Side-chain swaps in a nanobody against a Bacillales SMI1/KNR4 family protein

An aspartate on a helix near the target's C-terminus was the most distinctive residue of this site, with an aromatic, polar and charged cluster of nanobody side chains gathered around it. The target was an SMI1/KNR4 family protein from Bacillales, possibly just one domain of it, and the binder was a 118-residue nanobody. Every structure and binding effect described here was computed, and none was measured.

Target sequence: MIFEKISFYPGKITYEDFDIDINKPLDFEDDGLKEDMFKVQYPDNFILDIGWYSGVNKFNIYIIKDFDWDNPIKKTECDLVDLYSKTETYAVYIRDLLSN

Starting nanobody: EVQLQASGGGLVQPGGSLRLSCAASGITVSTLFMSWYRQAPGKQREVVATISSRGNTYYQDSVEGRFTISRDMAKNTVYLQMNSLKPEDTAVYFCNADDVNDADVDYWGQGTQVTVSS

This is the structural model for those sequences.
Amino acid sequence: MIFEKISFYPGKITYEDFDIDINKPLDFEDDGLKEDMFKVQYPDNFILDIGWYSGVNKFNIYIIKDFDWDNPIKKTECDLVDLYSKTETYAVYIRDLLSN
Amino acid sequence: EVQLQASGGGLVQPGGSLRLSCAASGITVSTLFMSWYRQAPGKQREVVATISSRGNTYYQDSVEGRFTISRDMAKNTVYLQMNSLKPEDTAVYFCNADDVNDADVDYWGQGTQVTVSS
């Protein structure tokens, strides 16, 4: 699990279906690169969602509120090298939003 | 033009202290999420400490109680006070500013090397 050291509290991982090794080049056939790769459900209907968009060969990381996928709270795209740090930052961002 | 200038790194013995500074221009540090990241050789870059636009602070478990992030709005500068330094804190430290209201908008400073050697 490449996100092993990231705390998603108070969210709960609800979907995890990929096989990425951060120390190896991406294998588009075998690493489970797809639009639905990783999802964390938070209180107040926040969702952290990670997928792969083959059209641009980038990961997409979303923060969604109230199931409004058309208007994400925050969205970024990144290469594998930034995936861990961007995911960690997004988890911190959601914790801050919930601390209101 | 946005610039983040990180400084204050150096060589220290275990148990020592350093204070990193991130001076910002072209943005206001109190309106963004300001973070310190670090990257050790052969490792992924990781977030160490964050101060949100609302002033809340967040720390990686391994540094909590030893590191303190703060900001000085008059100087438009973010600090990382690092106490009780350990060899595993050895890394290049980077300052980051993230505009929480705009997707894909963040800014990075150049890194400053911290080396903790026994």
């Amino acid at each position: 699990m490449i996100f092993e050291k990231i705390s998603f509290y108070p969210g709960k991982i609800t979907y995890e279906d990929f096989d990425i090794d951060i120390n190896k080049p991406l294998d588009f056939e075998d690493d489970g690169l797809k639009e639905d790769m990783f999802k964390v459900q938070y209180p107040d209907n926040f969702i952290l969602d990670i997928g792969w968009y083959s059209g641009v060969n980038k990961f997409n990381i979303y923060i969604i509120k109230d199931f409004d996928w058309d208007n994400p709270i925050k969205k970024t795209e990144c290469d594998l090298v930034d995936l861990y740090s961007k995911t960690e930052t997004y988890a911190v961002y959601i914790r801050d939003l919930l601390s209101n | 033009e946005v610039q983040l200038q990180a400084s204050g790194g150096g060589l220290v013995q275990p148990g020592g202290s350093l204070r990193l500074s991130c001076a910002a221009s072209g943005i206001t540090v109190s309106t963004l999420f300001m973070s310190w990241y670090r990257q050790a050789p052969g490792k992924q870059r990781e977030v160490v400490a964050t101060i949100s636009s609302r002033g809340n602070t967040y720390y990686q478990d391994s540094v909590e109680g030893r590191f303190t992030i703060s900001r000085d709005m008059a100087k438009n500068t973010v600090y990382l006070q690092m106490n009780s330094l350990k060899p595993e804190d050895t890394a290049v430290y980077f300052c980051n500013a993230d505009d929480v209201n705009d997707a894909d908008v963040d800014y990075w400073g150049q890194g400053t090397q911290v080396t903790v050697s026994s």

Numbering runs sequentially along each chain and follows no antibody scheme. That aspartate was the target's Asp96, and the binder's CDR1 and CDR2 met it and its helical neighbours Val92 and Tyr93. The framework lay against the target's Ser85, Glu88 and Thr89, while an acidic CDR3 reached its Lys74, Thr76 and Lys86. Each trial made one swap in the binder and was compared with the baseline, meaning the best design up to that point.

The first trial put alanine in place of Thr50, in CDR2, and was predicted to bind worse. Threonine had packed against the target's Val92, whereas the alanine variant could not be placed on the target with confidence. Threonine's branched side chain probably filled space beside the valine that a lone methyl group could not. The starting design remained the baseline.

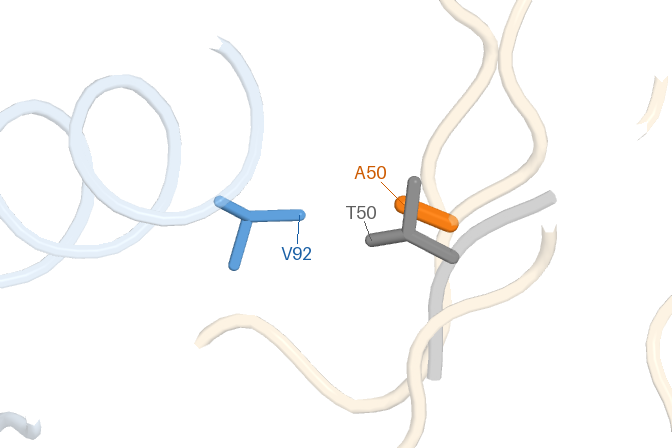
Alanine in place of Thr50 beside the target's Val92, with the old side chain gray, the new one orange and target residues blue. Throughout, dashed lines are the polar contacts of just the one model drawn; some don't hold up in repeat predictions, and the text doesn't count them.

With asparagine in place of Arg54, also in CDR2, the nanobody was predicted to bind worse. Arginine had formed a salt bridge with the target's Asp96, hydrogen-bonded to its backbone, and rested against both it and Asn100. The variant had no reliable pose to inspect, but asparagine is short and neutral, so lost reach and lost charge were both plausible causes. Arginine stayed.

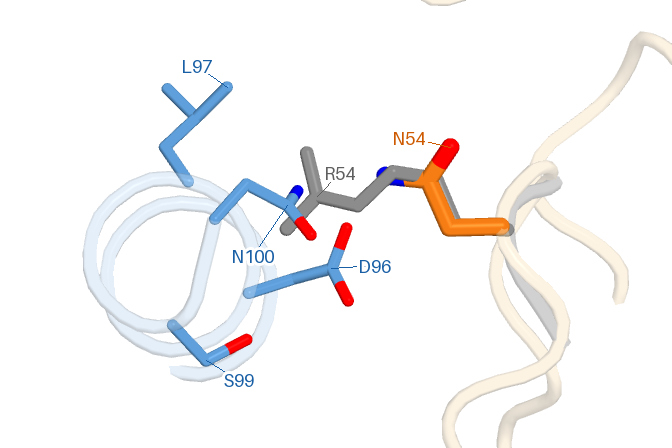
Asparagine in place of Arg54, with the target's Asp96, Leu97, Ser99 and Asn100.

Proline in place of Asp104, in CDR3, was predicted to bind worse. The aspartate had lain against the target's Thr76 and hydrogen-bonded to it, and with proline the arrangement of the complex became uncertain. Proline has no polar side-chain group and restricts the backbone, either of which might have unsettled the loop. The swap was dropped.

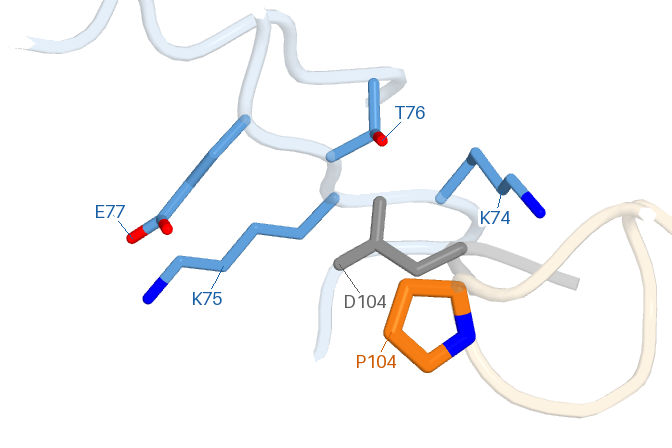
Proline in place of Asp104, with the target's Lys74, Lys75, Thr76 and Glu77.

Next came tryptophan in place of Phe33, in CDR1, which was predicted to bind far worse. The phenyl ring had packed on the target's Tyr93 and Asp96, while the tryptophan variant found no convincing position on the target. Although the swap preserved aromatic character, the larger double ring may not have fitted against the helix. Phenylalanine was retained.

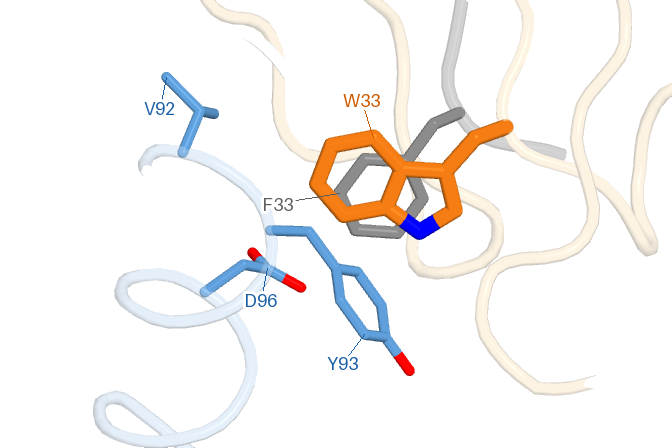
Tryptophan in place of Phe33, with the target's Val92, Tyr93 and Asp96.

A nanobody with leucine in place of Ser52, in CDR2, was predicted to bind far worse. Serine had hydrogen-bonded to the target's Asp96, and no trustworthy complex emerged for the variant. Leucine has no hydroxyl to offer, and it would presumably have pushed hydrocarbon against a carboxylate that prefers polar partners. The baseline did not change.

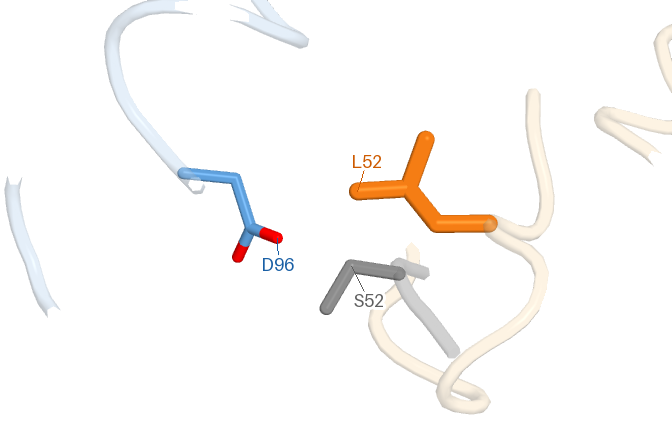
Leucine in place of Ser52, beside the target's Asp96.

Isoleucine in place of Ala103, in CDR3, was predicted to bind about the same. Alanine had only grazed the target's Lys74 and Lys75, which lie on a strand, and isoleucine settled against Lys75. A lysine's hydrocarbon stem can support such packing, but the added contact apparently counted for little here, and the swap was not kept.

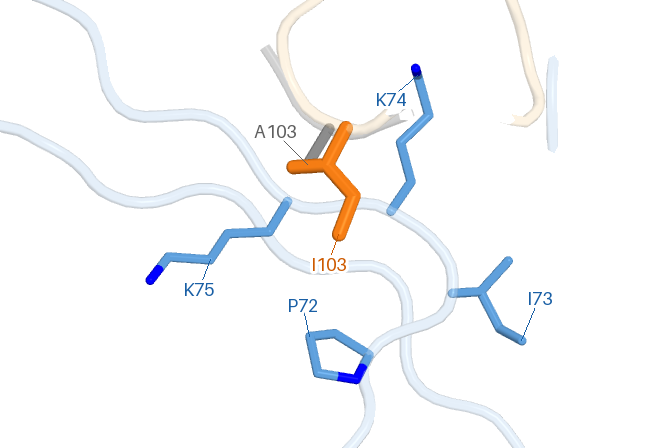
Isoleucine in place of Ala103, with the target's Pro72, Ile73, Lys74 and Lys75.

Predicted binding was essentially unchanged with tyrosine in place of Leu32, in CDR1. Neither side chain made lasting contact with the target, so the new ring and hydroxyl seemingly had nothing to engage. Being next in sequence to an interface residue, the binder's Phe33, did not make this position part of the interface. Leucine stayed.

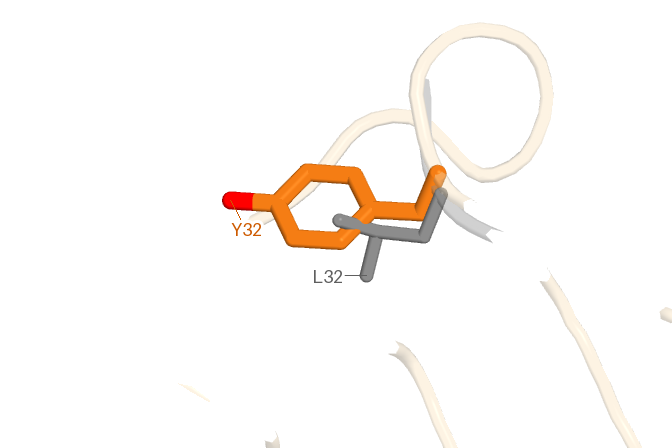
Tyrosine in place of Leu32, with no target residue near enough to be drawn.

Threonine in place of Asp99, in CDR3, was also predicted to bind about the same. The aspartate had just brushed the target's Lys74, while threonine hydrogen-bonded to it through the binder's backbone, something that needs no particular side chain. Elsewhere, the binder's Phe33 gained packing on the target's Val92, and the binder's Val100 lost its packing on the target's Tyr93. These shifts may have offset each other, and the starting design was still the baseline.

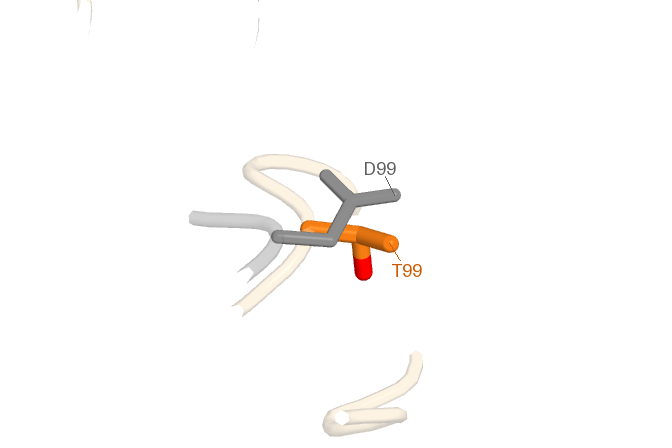
Threonine in place of Asp99, with no target residue close enough to appear.

With aspartate in place of Ala103, the nanobody was predicted to bind better. Where alanine had hardly reached the strand, aspartate packed on the target's Lys75 and hydrogen-bonded to its backbone. The binder's Asp98 also gained packing and a hydrogen bond with the target's Tyr93. Since isoleucine had packed on the same lysine without benefit, the hydrogen bond and a negative charge near the lysines were the likelier sources of the gain. This design became the baseline.

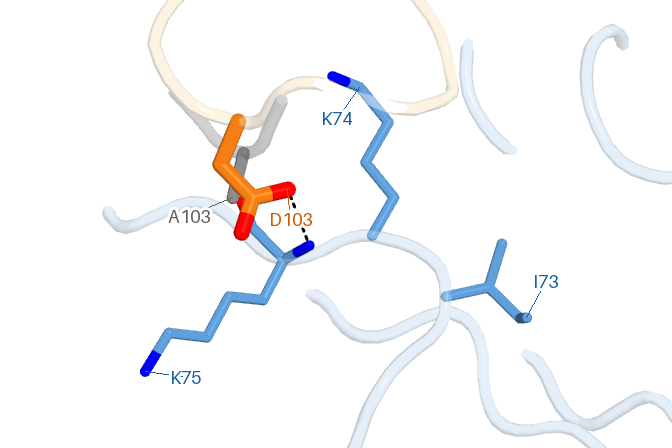
Aspartate in place of Ala103, with the target's Ile73, Lys74 and Lys75.

On that baseline, isoleucine in place of Ser52 was predicted to bind far worse. Serine had been both packing on the target's Asp96 and hydrogen-bonding to it, and the variant's binding mode could not be established. Isoleucine branches closer to the backbone than leucine does, but it shared the likely faults of extra bulk and no hydrogen-bond donor. It was discarded.

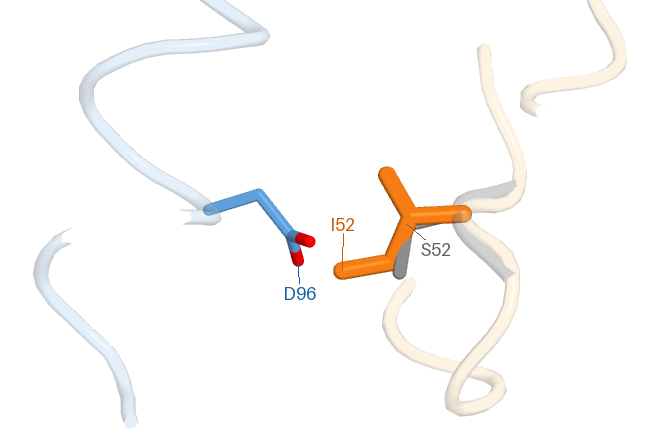
Isoleucine in place of Ser52, laid onto the earlier design's pose beside the target's Asp96.

Tyrosine in place of Ser52 was likewise predicted to bind far worse. Serine's close hydrogen bond to the target's Asp96 again gave way to a complex too uncertain to interpret. Tyrosine has a hydroxyl, but carries it at the far end of a large ring. Together, the three replacements suggested a tight space that suited a small donor, though they could not separate the need for smallness from the need for the bond. Serine remained.

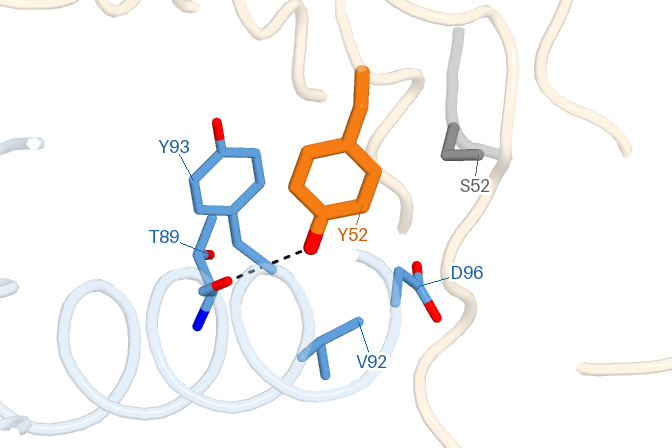
Tyrosine in place of Ser52, with the target's Thr89, Val92, Tyr93 and Asp96.

Arginine in place of the newly installed Asp103 was predicted to bind worse. The aspartate's packing on the target's Lys75 and its bond to that residue's backbone disappeared, and arginine leaned on Lys74 instead. A positive charge beside two lysines was probably unwelcome, which fitted the idea that this spot favored an acid. Aspartate was kept.

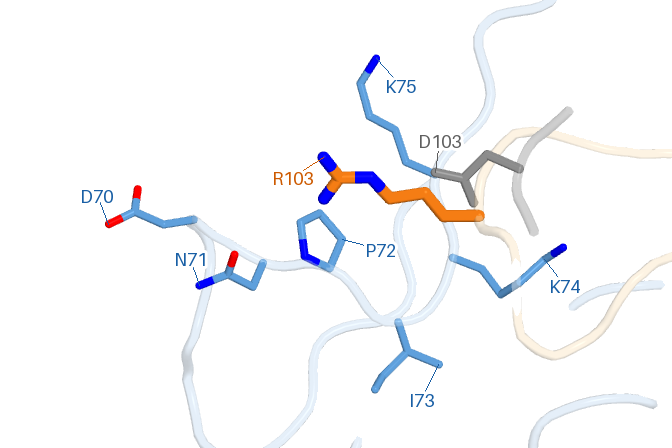
Arginine in place of Asp103, with the target's stretch from Asp70 to Lys75.

Lysine in place of Arg54 was predicted to bind better. In this baseline, arginine had been packing on the target's Asn100 and hydrogen-bonding to it, without its original salt bridge. Lysine instead hydrogen-bonded to the backbone of the target's Asp96 and Ser99. Exposed carbonyls at a helix's C-terminal end suit a positive group, and lysine's compact amine may have reached them more easily. Unlike asparagine, it preserved both length and charge. It joined Asp103 in the new baseline.

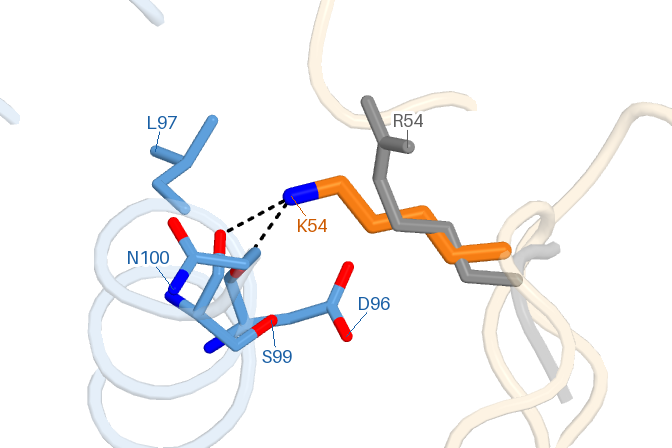
Lysine in place of Arg54, with the target's Asp96, Leu97, Ser99 and Asn100.

The design with asparagine in place of Tyr58, in CDR2, was predicted to bind far worse. Tyrosine had stretched across the target's Val92, Arg95 and Asp96 and hydrogen-bonded to Asp96, whereas asparagine retained only the Val92 packing. The binder's Phe33 traded its Asp96 contact for the target's Thr89. The binder also lost the hydrogen bonds from its Val47 backbone to the target's Glu88 and from its Asp98 to the target's Tyr93. Such scattered losses suggested that the ring helped seat the whole nanobody, and tyrosine stayed.

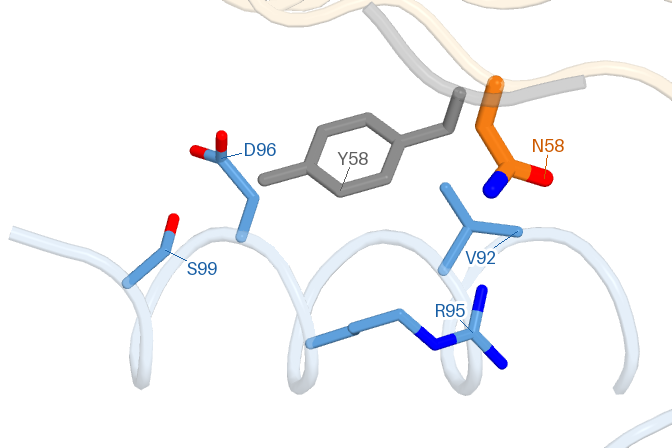
Asparagine in place of Tyr58, with the target's Val92, Arg95, Asp96 and Ser99.

Alanine in place of Phe33 was predicted to bind far worse. The ring's packing on the target's Tyr93 and Asp96 vanished, and alanine made no steady contact of its own. In CDR3, Asp98 lost its hold on the target's Tyr93, and the Asp99 backbone lost a hydrogen bond it had by then formed with the target's Lys74. With both a larger and a smaller residue faring badly, phenylalanine appeared to match the space and perhaps helped position CDR3. The baseline stood.

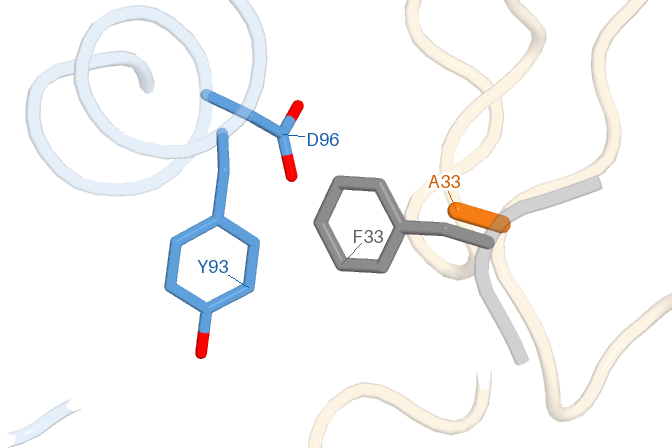
Alanine in place of Phe33, with the target's Tyr93 and Asp96.

With isoleucine in place of Val100, in CDR3, the nanobody was predicted to bind better. Valine had packed on the target's Tyr93 and Leu97, and isoleucine kept both while also reaching Lys74. Its extra carbon probably filled a little more of the space between helix and strand while preserving valine's branched shape. Farther away, the binder's framework Gln60 gained a hydrogen bond to the target's Glu88, which the local contacts did not explain. The swap was carried forward.

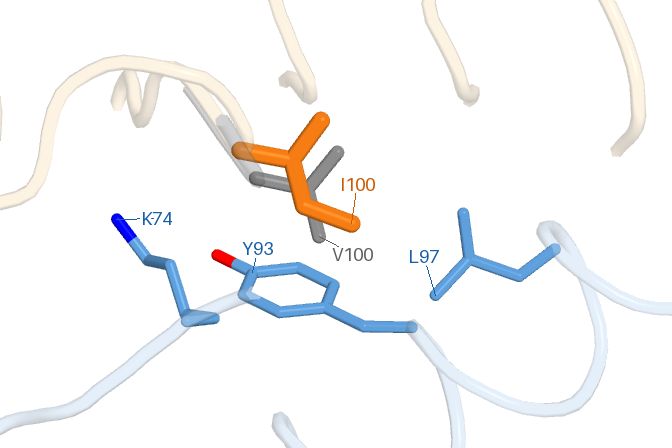
Isoleucine in place of Val100, with the target's Lys74, Tyr93 and Leu97.

That design was the best overall, combining lysine in place of Arg54, isoleucine in place of Val100 and aspartate in place of Ala103. It was predicted to bind far better than the start, although its modelled interface was only moderately confident.

Final nanobody: EVQLQASGGGLVQPGGSLRLSCAASGITVSTLFMSWYRQAPGKQREVVATISSKGNTYYQDSVEGRFTISRDMAKNTVYLQMNSLKPEDTAVYFCNADDINDDDVDYWGQGTQVTVSS

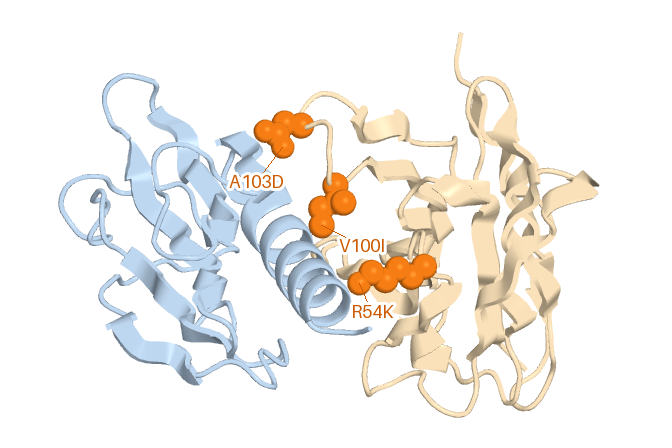
The whole final complex, with the target pale blue, the binder pale orange and the side chains that differ from the start as orange spheres.

For this target, the predictions favored a close fit along the helix from Val92 to Asp96. On the binder, that meant a phenyl ring at 33, threonine's packing at 50, a small hydrogen-bond donor at 52 and tyrosine's ring and hydroxyl at 58. Position 54 did best with lysine, directed at the backbone of the helix end. In CDR3, the predictions favored isoleucine at 100, against the target's Lys74, Tyr93 and Leu97, and an acid at 103, which in the final model also formed a salt bridge with Lys74. The binder's Arg45, Asp98 and Asp106 paired with the target's Asp82, Lys74 and Lys86 respectively, but were never swapped, so their worth was untested.

The changes to avoid, on the same predictions, were bulk at binder position 52, a much larger or smaller residue at 33, shorter side chains at 50, 54 or 58, a positive charge at 103 and proline at 104.